# Side-chain recognition between a helical minibinder and HPr

The starting design was a 93-residue minibinder that laid its second and third helices against HPr, a phosphocarrier protein from Bacillota.

Target sequence: MVEKVFTVKNPTGLHARPATLLVQKASSFPCEITIVKGDKQVNAKSIMGIMSLGVRQGDEIKVVVNGENEDEALQAIGEILESEHE

Starting binder sequence: SLSRKEKKRKLKDVMVERGDKVKAAKQAGKSRKELDKLIVESVIAADKVGDEAFADEPDSTLDEAADRFLAMLMNLVSGGVEEKVDDIMKKFQ

Predicted structure:
Amino acid sequence: MVEKVFTVKNPTGLHARPATLLVQKASSFPCEITIVKGDKQVNAKSIMGIMSLGVRQGDEIKVVVNGENEDEALQAIGEILESEHE
Amino acid sequence: SLSRKEKKRKLKDVMVERGDKVKAAKQAGKSRKELDKLIVESVIAADKVGDEAFADEPDSTLDEAADRFLAMLMNLVSGGVEEKVDDIMKKFQ
Repeated sequence: MVEKVFTVKNPTGLHARPATLLVQKASSFPCEITIVKGDKQVNAKSIMGIMSLGVRQGDEIKVVVNGENEDEALQAIGEILESEHE
Repeated sequence: SLSRKEKKRKLKDVMVERGDKVKAAKQAGKSRKELDKLIVESVIAADKVGDEAFADEPDSTLDEAADRFLAMLMNLVSGGVEEKVDDIMKKFQ
């Protein structure tokens, strides 16, 4: 199990296009991936879950990954969260 | 060599088709997991058509259309008031 906090850099936050990219990428991994913002946590493989968080630019988002390929998954999700374009 | 009107129609058609699929799946009692997957697939399908048809548009226009389409699909699943596809298409004047 690995976890890391990322700061969202996209000026529009985690809106539909980057959120859909995140969910698609998360779904490509066999591990469990949880996105945590404050007291809320959601499954990274659920678009309805991700959109419910209301992630904005500058938000600190913890990603918790548990399972096969967890290091690769953590890095891939972090790249999307810290991307300035998508 | 599609005209702008034909490009708008192509995008509208995929949004209508995917909206109908999500609505039918909800009526059929599909699980939340199945509906979630269909919503993701539908946004991706519409976004692919929009990117191909409107590659010269600002990213902000495509981003807003995607946001509104996703919100429409989520409202279909939750029983909320969904925006009409025709209104979303007004972003592509």

Binder residues I39, V40, L70, M74 and V77 covered a nonpolar patch formed by the target's I47, M48 and M51. Binder D36 and D67 made hydrogen bonds to the target backbone, while binder D47, D51 and D63 formed salt bridges with the target's R17. However plausible, the structures and binding effects described here were computed, not measured.

## Trial 1

Two binder mutations were made in helix 2: I to L at position 44 and D to M at position 47. The isoleucine had rested on target T20 and Q24, and the aspartate had paired with target R17. Predicted binding was stronger, and the variant became the parent sequence.

Binder L44 kept the same partners, and M47 lay against target R17 without a salt bridge, while binder A66 lost contact with that arginine. Nonpolar packing may have made up for the lost charge pair, although this trial did not separate the mutations.

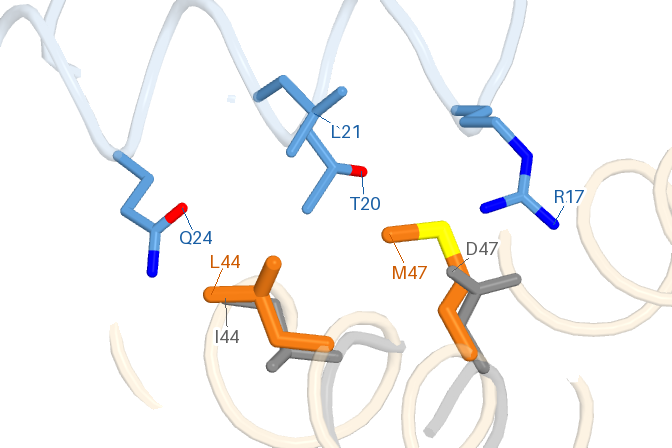
I to L at position 44 and D to M at position 47, with old side chains gray, new ones orange, and target R17, T20, L21 and Q24 blue. These views use one predicted model apiece and draw its polar contacts as dashes; only those that persist from model to model count as bonds in the text.

## Trial 2

V to W at position 40 was combined with L to W at position 62. The valine had contacted target V23 and I47, whereas the leucine only grazed target R17. The pair was predicted to be neutral and was not kept.

Binder W40 additionally reached target T20 and Q24, but binder V43 and L44 lost contact with T20, so gains and losses may have cancelled. Binder W62 remained peripheral.

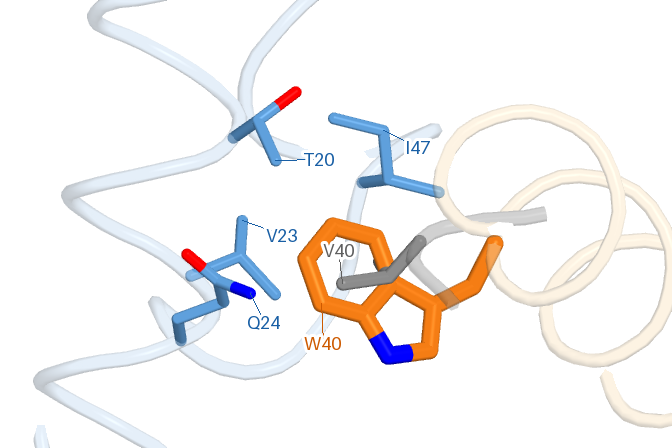
V to W at position 40, with target T20, V23, Q24 and I47.

## Trial 3

The mutations were V to T at position 43, which had rested on target T20, and A to K at position 66, which had brushed target A16. The variant was expected to be a weaker binder and was set aside.

Binder T43 hardly reached target T20, K66 brought a positive charge near target R17, and binder D63 lost its salt bridge. Poorer packing, charge repulsion or both could have been responsible.

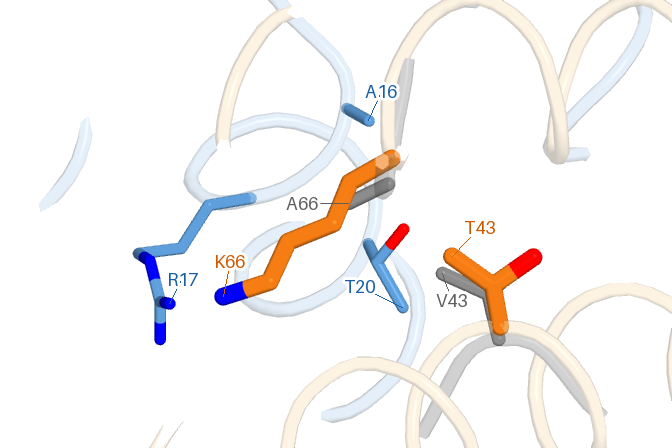
A to K at position 66 and V to T at position 43, with target A16, R17 and T20.

## Trial 4

D to Y at position 51 accompanied M to L at position 74. The aspartate had formed a salt bridge with target R17, and the methionine had spanned target M48 and M51. Predicted binding was much weaker, so the parent sequence stood.

Binder Y51 met target R17 without a complementary charge, and L74 reached only target M48. The binder also shifted, and its D36 lost its hydrogen bonds to the target backbone. Either mutation might have set off this wider disruption.

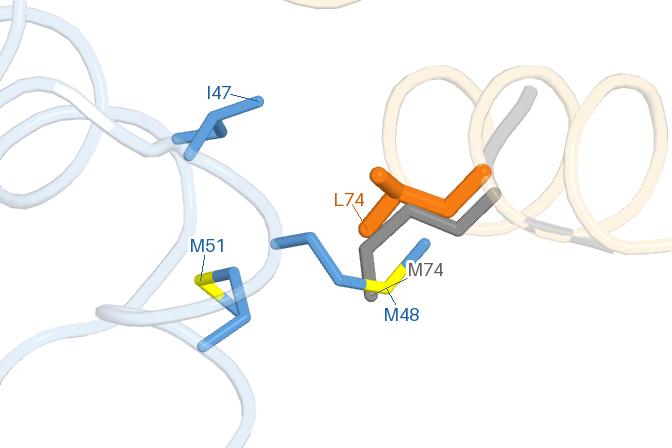
M to L at position 74, with target I47, M48 and M51.

## Trial 5

V to M at position 43 altered a helix 2 residue that lay against target T20. The mutation was predicted to be beneficial and entered the parent sequence.

Binder M43 still touched target T20, and the neighbouring binder M47 now reached target T20 and L21. The longer, flexible side chain probably improved local packing enough to outweigh the loss of the salt bridge between binder D63 and target R17.

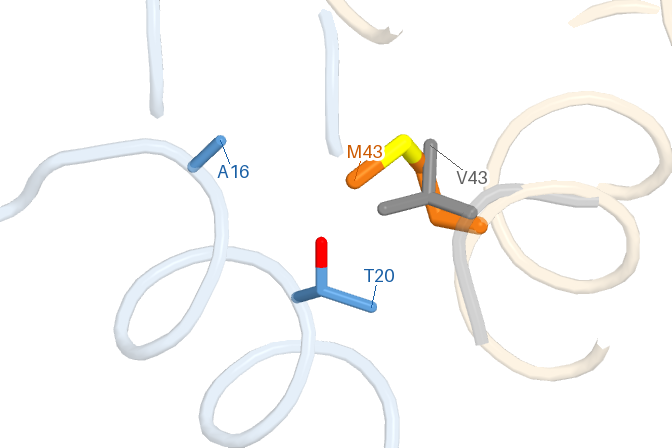
V to M at position 43, with target A16 and T20.

## Trial 6

D to S at position 63 was paired with K to L at position 91. The aspartate, in helix 3, had touched target H15, while the lysine, in helix 4, had no lasting target contact. The variant was expected to be a stronger binder, and both mutations were carried forward.

Binder S63 only skimmed target R17 and E86, L91 stayed out of the interface, and binder A66 regained contact with target R17. Removing a negative charge near target E86 may have helped, but neither mutation was tested alone.

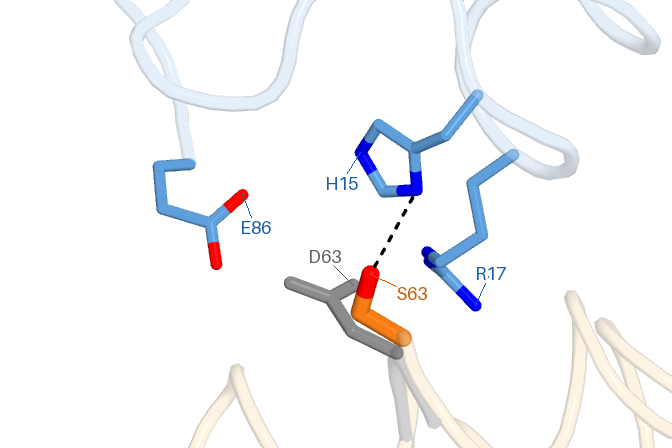
D to S at position 63, with target H15, R17 and E86.

## Trial 7

L to I at position 44 restored the starting residue at a site facing target T20 and Q24. Predicted binding was essentially unchanged, and the parent sequence kept leucine.

Both isomers touched the same target residues. Their equivalence suggested that the gain in trial 1 had come mainly from methionine at binder position 47.

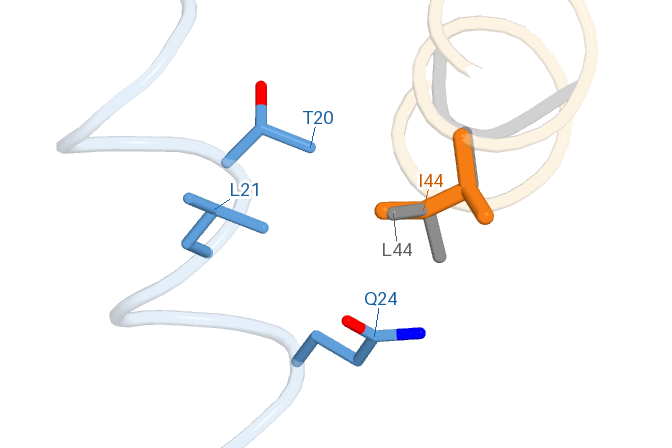
L to I at position 44, with target T20, L21 and Q24.

## Trial 8

Helix 3 received D to V at position 59 and D to N at position 67. The former had no regular partner, while the latter hydrogen-bonded to target H15 and the backbone of target A16. The combination was predicted to be harmless but was not adopted.

Binder N67 kept the backbone bond and let go of target H15, and V59 just brushed target E86. Neither the charge at position 67 nor its histidine contact appeared essential.

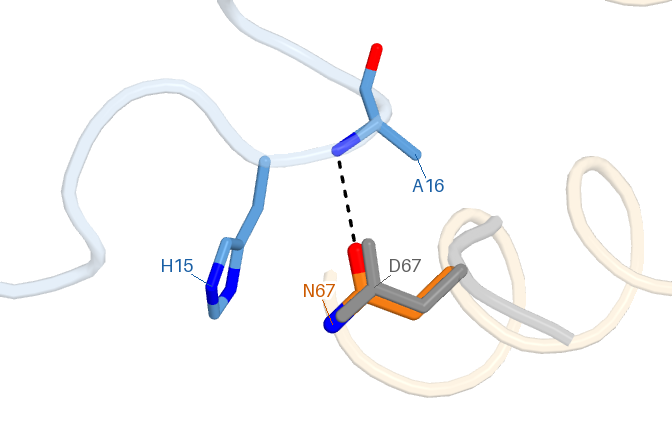
D to N at position 67, with target H15 and A16.

## Trial 9

A to S at position 66 added a hydroxyl to a small residue lying against target R17. The mutation was predicted to be neutral, and alanine stayed.

Binder S66 made only glancing contact with target A16 and R17. A small, uncharged side chain seemed to be acceptable beside the arginine.

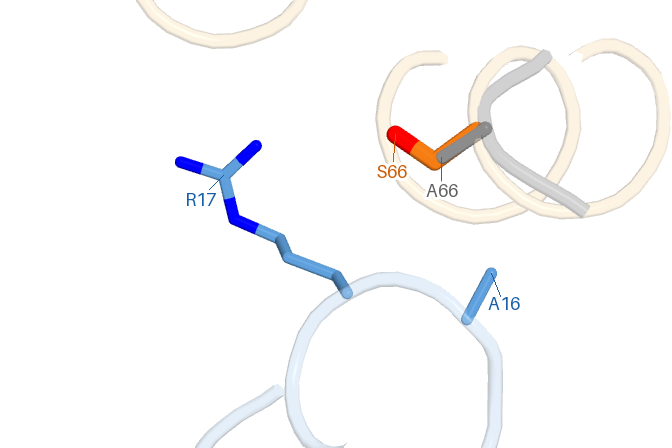
A to S at position 66, with target A16 and R17.

## Trial 10

R to E at position 32 reversed the charge of a helix 2 residue that leaned on target M48. Predicted binding was about the same, and the parent sequence was retained.

The glutamate scarcely reached target M48, which suggested that neither the arginine's packing nor its charge contributed much.

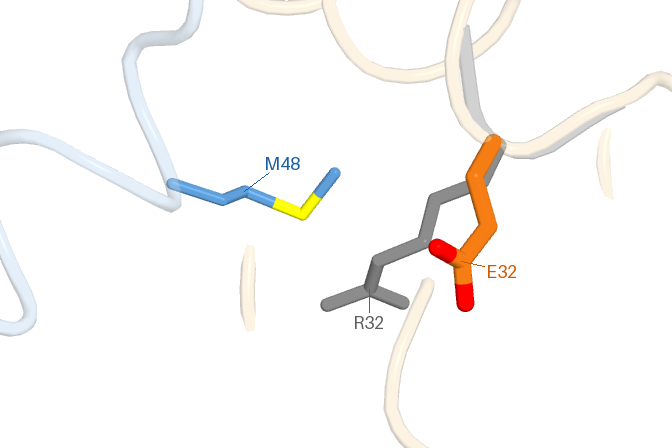
R to E at position 32, with target M48.

## Trial 11

R to L at position 32 replaced the same arginine, next to target M48, with a nonpolar residue. This was predicted to be neutral and was not kept.

Leucine suits methionine chemically, but here it made only marginal contact, perhaps because it was too short to reach well.

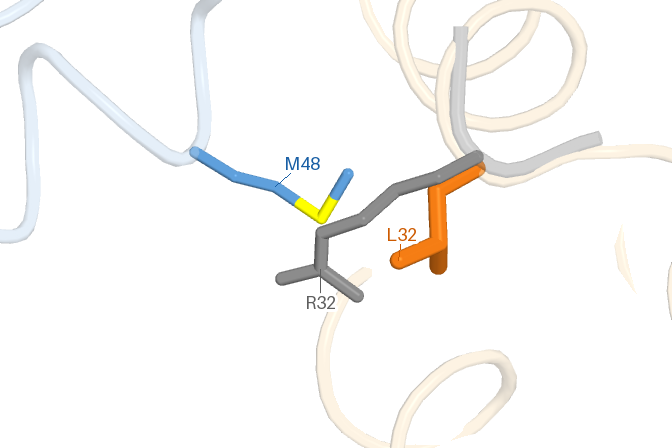
R to L at position 32, with target M48.

## Trial 12

L to M at position 62 was made with S to K at position 63. Both old residues had grazed target R17, and the serine also target E86. The variant was expected to bind about as well as the parent sequence, which remained in place.

Binder M62 found no consistent partner. Binder K63 lay against target T12 and H15, but binder A66 and D67 lost their packing against target R17 and H15, respectively, in what was possibly an even exchange.

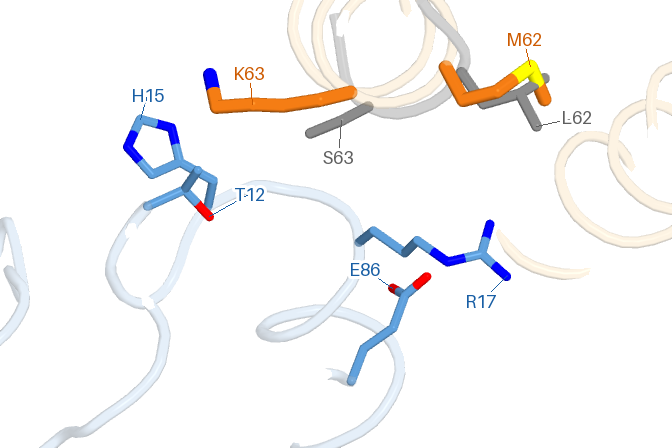
S to K at position 63 and L to M at position 62, with target T12, H15, R17 and E86.

## Trial 13

L to P at position 44 changed the helix 2 residue that covered target T20 and Q24. The mutation was predicted to be deleterious and was dropped.

Binder P44 touched only target Q24, and binder M47 lost target L21, although binder V77 gained contact with target M48. Proline lacks the amide hydrogen used in helical bonding, so it probably disturbed the helix as well as offering less surface.

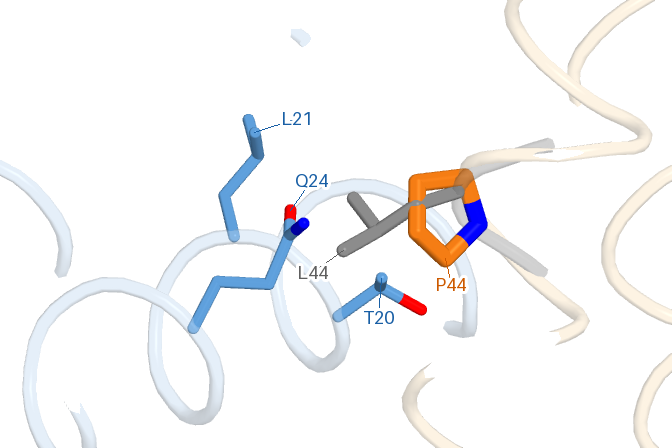
L to P at position 44, with target T20, L21 and Q24.

## Trial 14

L to H at position 44 was combined with M to V at position 74. The leucine had contacted target T20 and Q24, and the methionine target M48 and M51. Predicted binding was weaker, and neither mutation was kept.

Binder H44 hydrogen-bonded to target Q24 but left T20, V74 fell short of target M51, and binder I39 lost target M48. The new bond apparently did not repay the lost packing, though each mutation's share was unresolved.

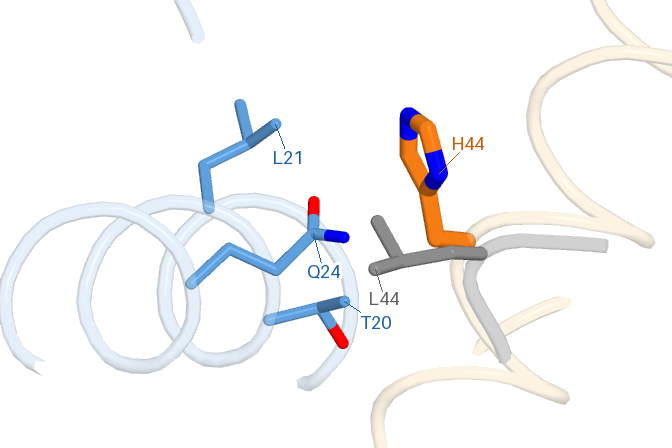
L to H at position 44, with target T20, L21 and Q24.

## Trial 15

D to Y at position 36 replaced a residue that hydrogen-bonded to target S46 and to the backbone of target I47 and M48. The mutation was predicted to be harmful, and aspartate stayed.

Binder Y36 rested on target M48 with none of those bonds, and binder R32 and I39 lost their target contacts. A carboxylate is well suited to exposed backbone amides at the start of a helix, a role the bulky ring presumably could not fill.

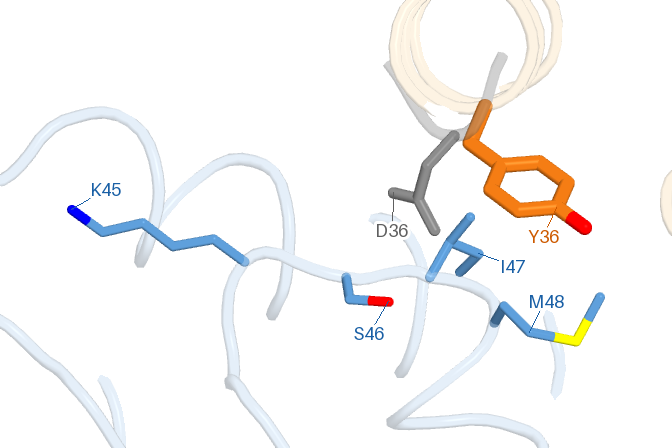
D to Y at position 36, with target K45, S46, I47 and M48.

## Trial 16

D to E at position 36 came with S to R at position 63. The aspartate had bonded to target S46 and the adjoining backbone, while the serine had lightly touched target R17 and E86. The pair was predicted to be neutral, leaving the parent sequence unchanged.

Binder E36 preserved the hydrogen bonds, suggesting that the carboxylate mattered more than side-chain length. Binder R63 settled against target T12 and H15, as lysine had, while binder D67 again lost its packing against H15.

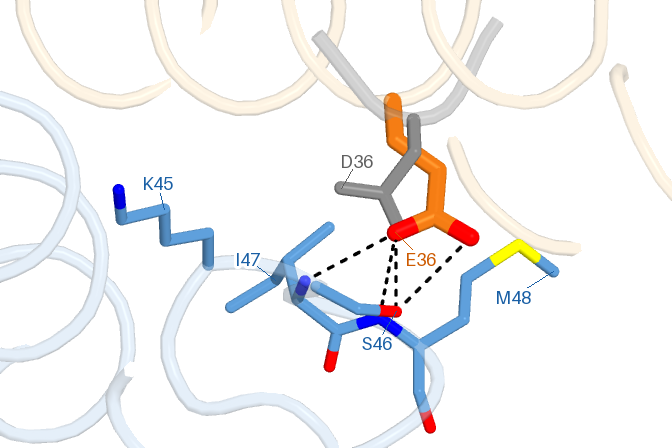
D to E at position 36, with target K45, S46, I47 and M48.

## Trial 17

R to M at position 32 was joined by D to S at position 67. The arginine had touched target M48, and the aspartate had bonded to target H15 and the A16 backbone. Predicted binding was little changed, and the variant was not adopted.

Binder M32 maintained contact with target M48, whereas S67 lost the hydrogen bonds. Those bonds may have been worth little once the cost of shedding water was paid, although compensation by the methionine could not be excluded.

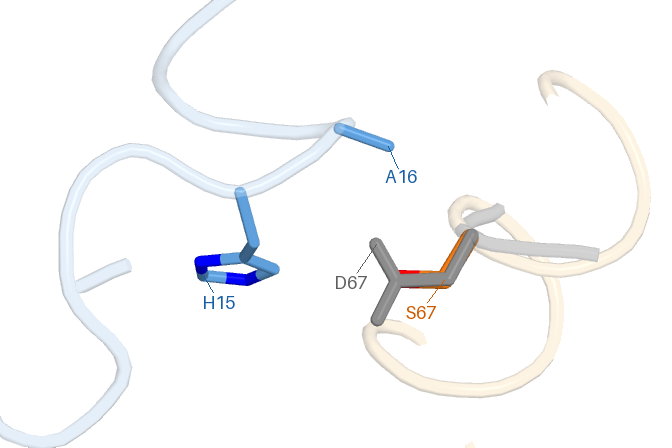
D to S at position 67, with target H15 and A16.

## Trial 18

D to Y at position 51 was made alone, at the residue paired with target R17. The variant was expected to be a much weaker binder and was discarded.

The binder shifted, leaving its Y51 in faint contact with target M48 and S52. Binder M47 lost target L21, and binder A66 lost target R17. The salt bridge therefore seemed to help fix the binder's orientation, and its loss could have sufficed to explain trial 4.

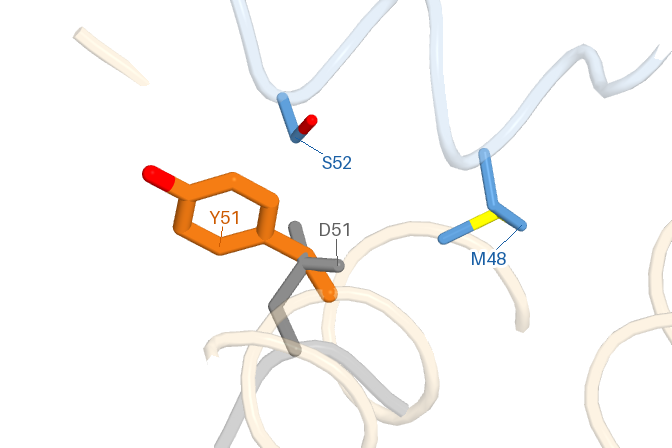
D to Y at position 51, with the old binder laid onto the new pose and target M48 and S52 drawn.

## The resulting design and what HPr favored

The best design was the parent sequence established in trial 6, whose predicted binding was much stronger than that of the start, with a confidently modelled interface. It carried V to M at position 43, I to L at 44, D to M at 47, D to S at 63 and K to L at 91.

Final binder sequence: SLSRKEKKRKLKDVMVERGDKVKAAKQAGKSRKELDKLIVESMLAAMKVGDEAFADEPDSTLSEAADRFLAMLMNLVSGGVEEKVDDIMKLFQ

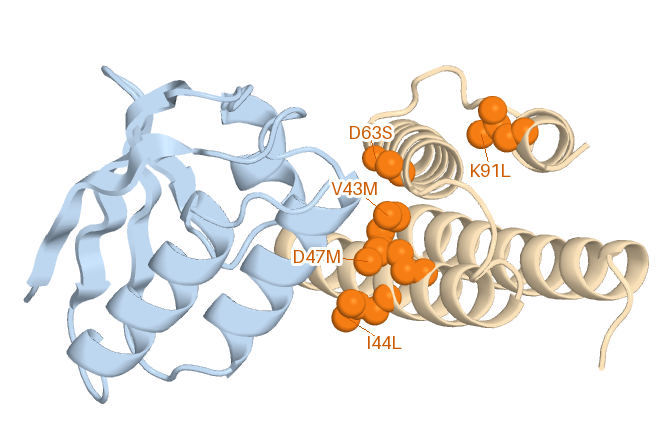
The whole final complex, with the target pale blue, the binder pale orange and side chains that differ from the start as orange spheres.

The predictions favored a nonpolar binder surface between acidic anchors on helix 2. One anchor was aspartate or glutamate at position 36, facing target S46 and the adjoining backbone, and the other was aspartate at 51, facing target R17. Between them, the preferred residues were methionine at 43 and 47 and leucine or isoleucine at 44, together covering target R17, T20, L21 and Q24. Binder I39, V40, L70 and M74 covered the target's I47, M48 and M51 patch. Of the residues tried at 74, only methionine reached target M51, although its replacements were never tested alone.

Binder positions 32, 62 and 67 were tolerant, 63 accepted serine or a basic residue, and 66 suited a small, uncharged one. The predictions disfavored tyrosine at either anchor and proline at 44. On the less certain evidence of paired mutations, they also argued against threonine at 43, histidine at 44, shorter branched residues at 74, and a positive charge at 66 beside the target's R17.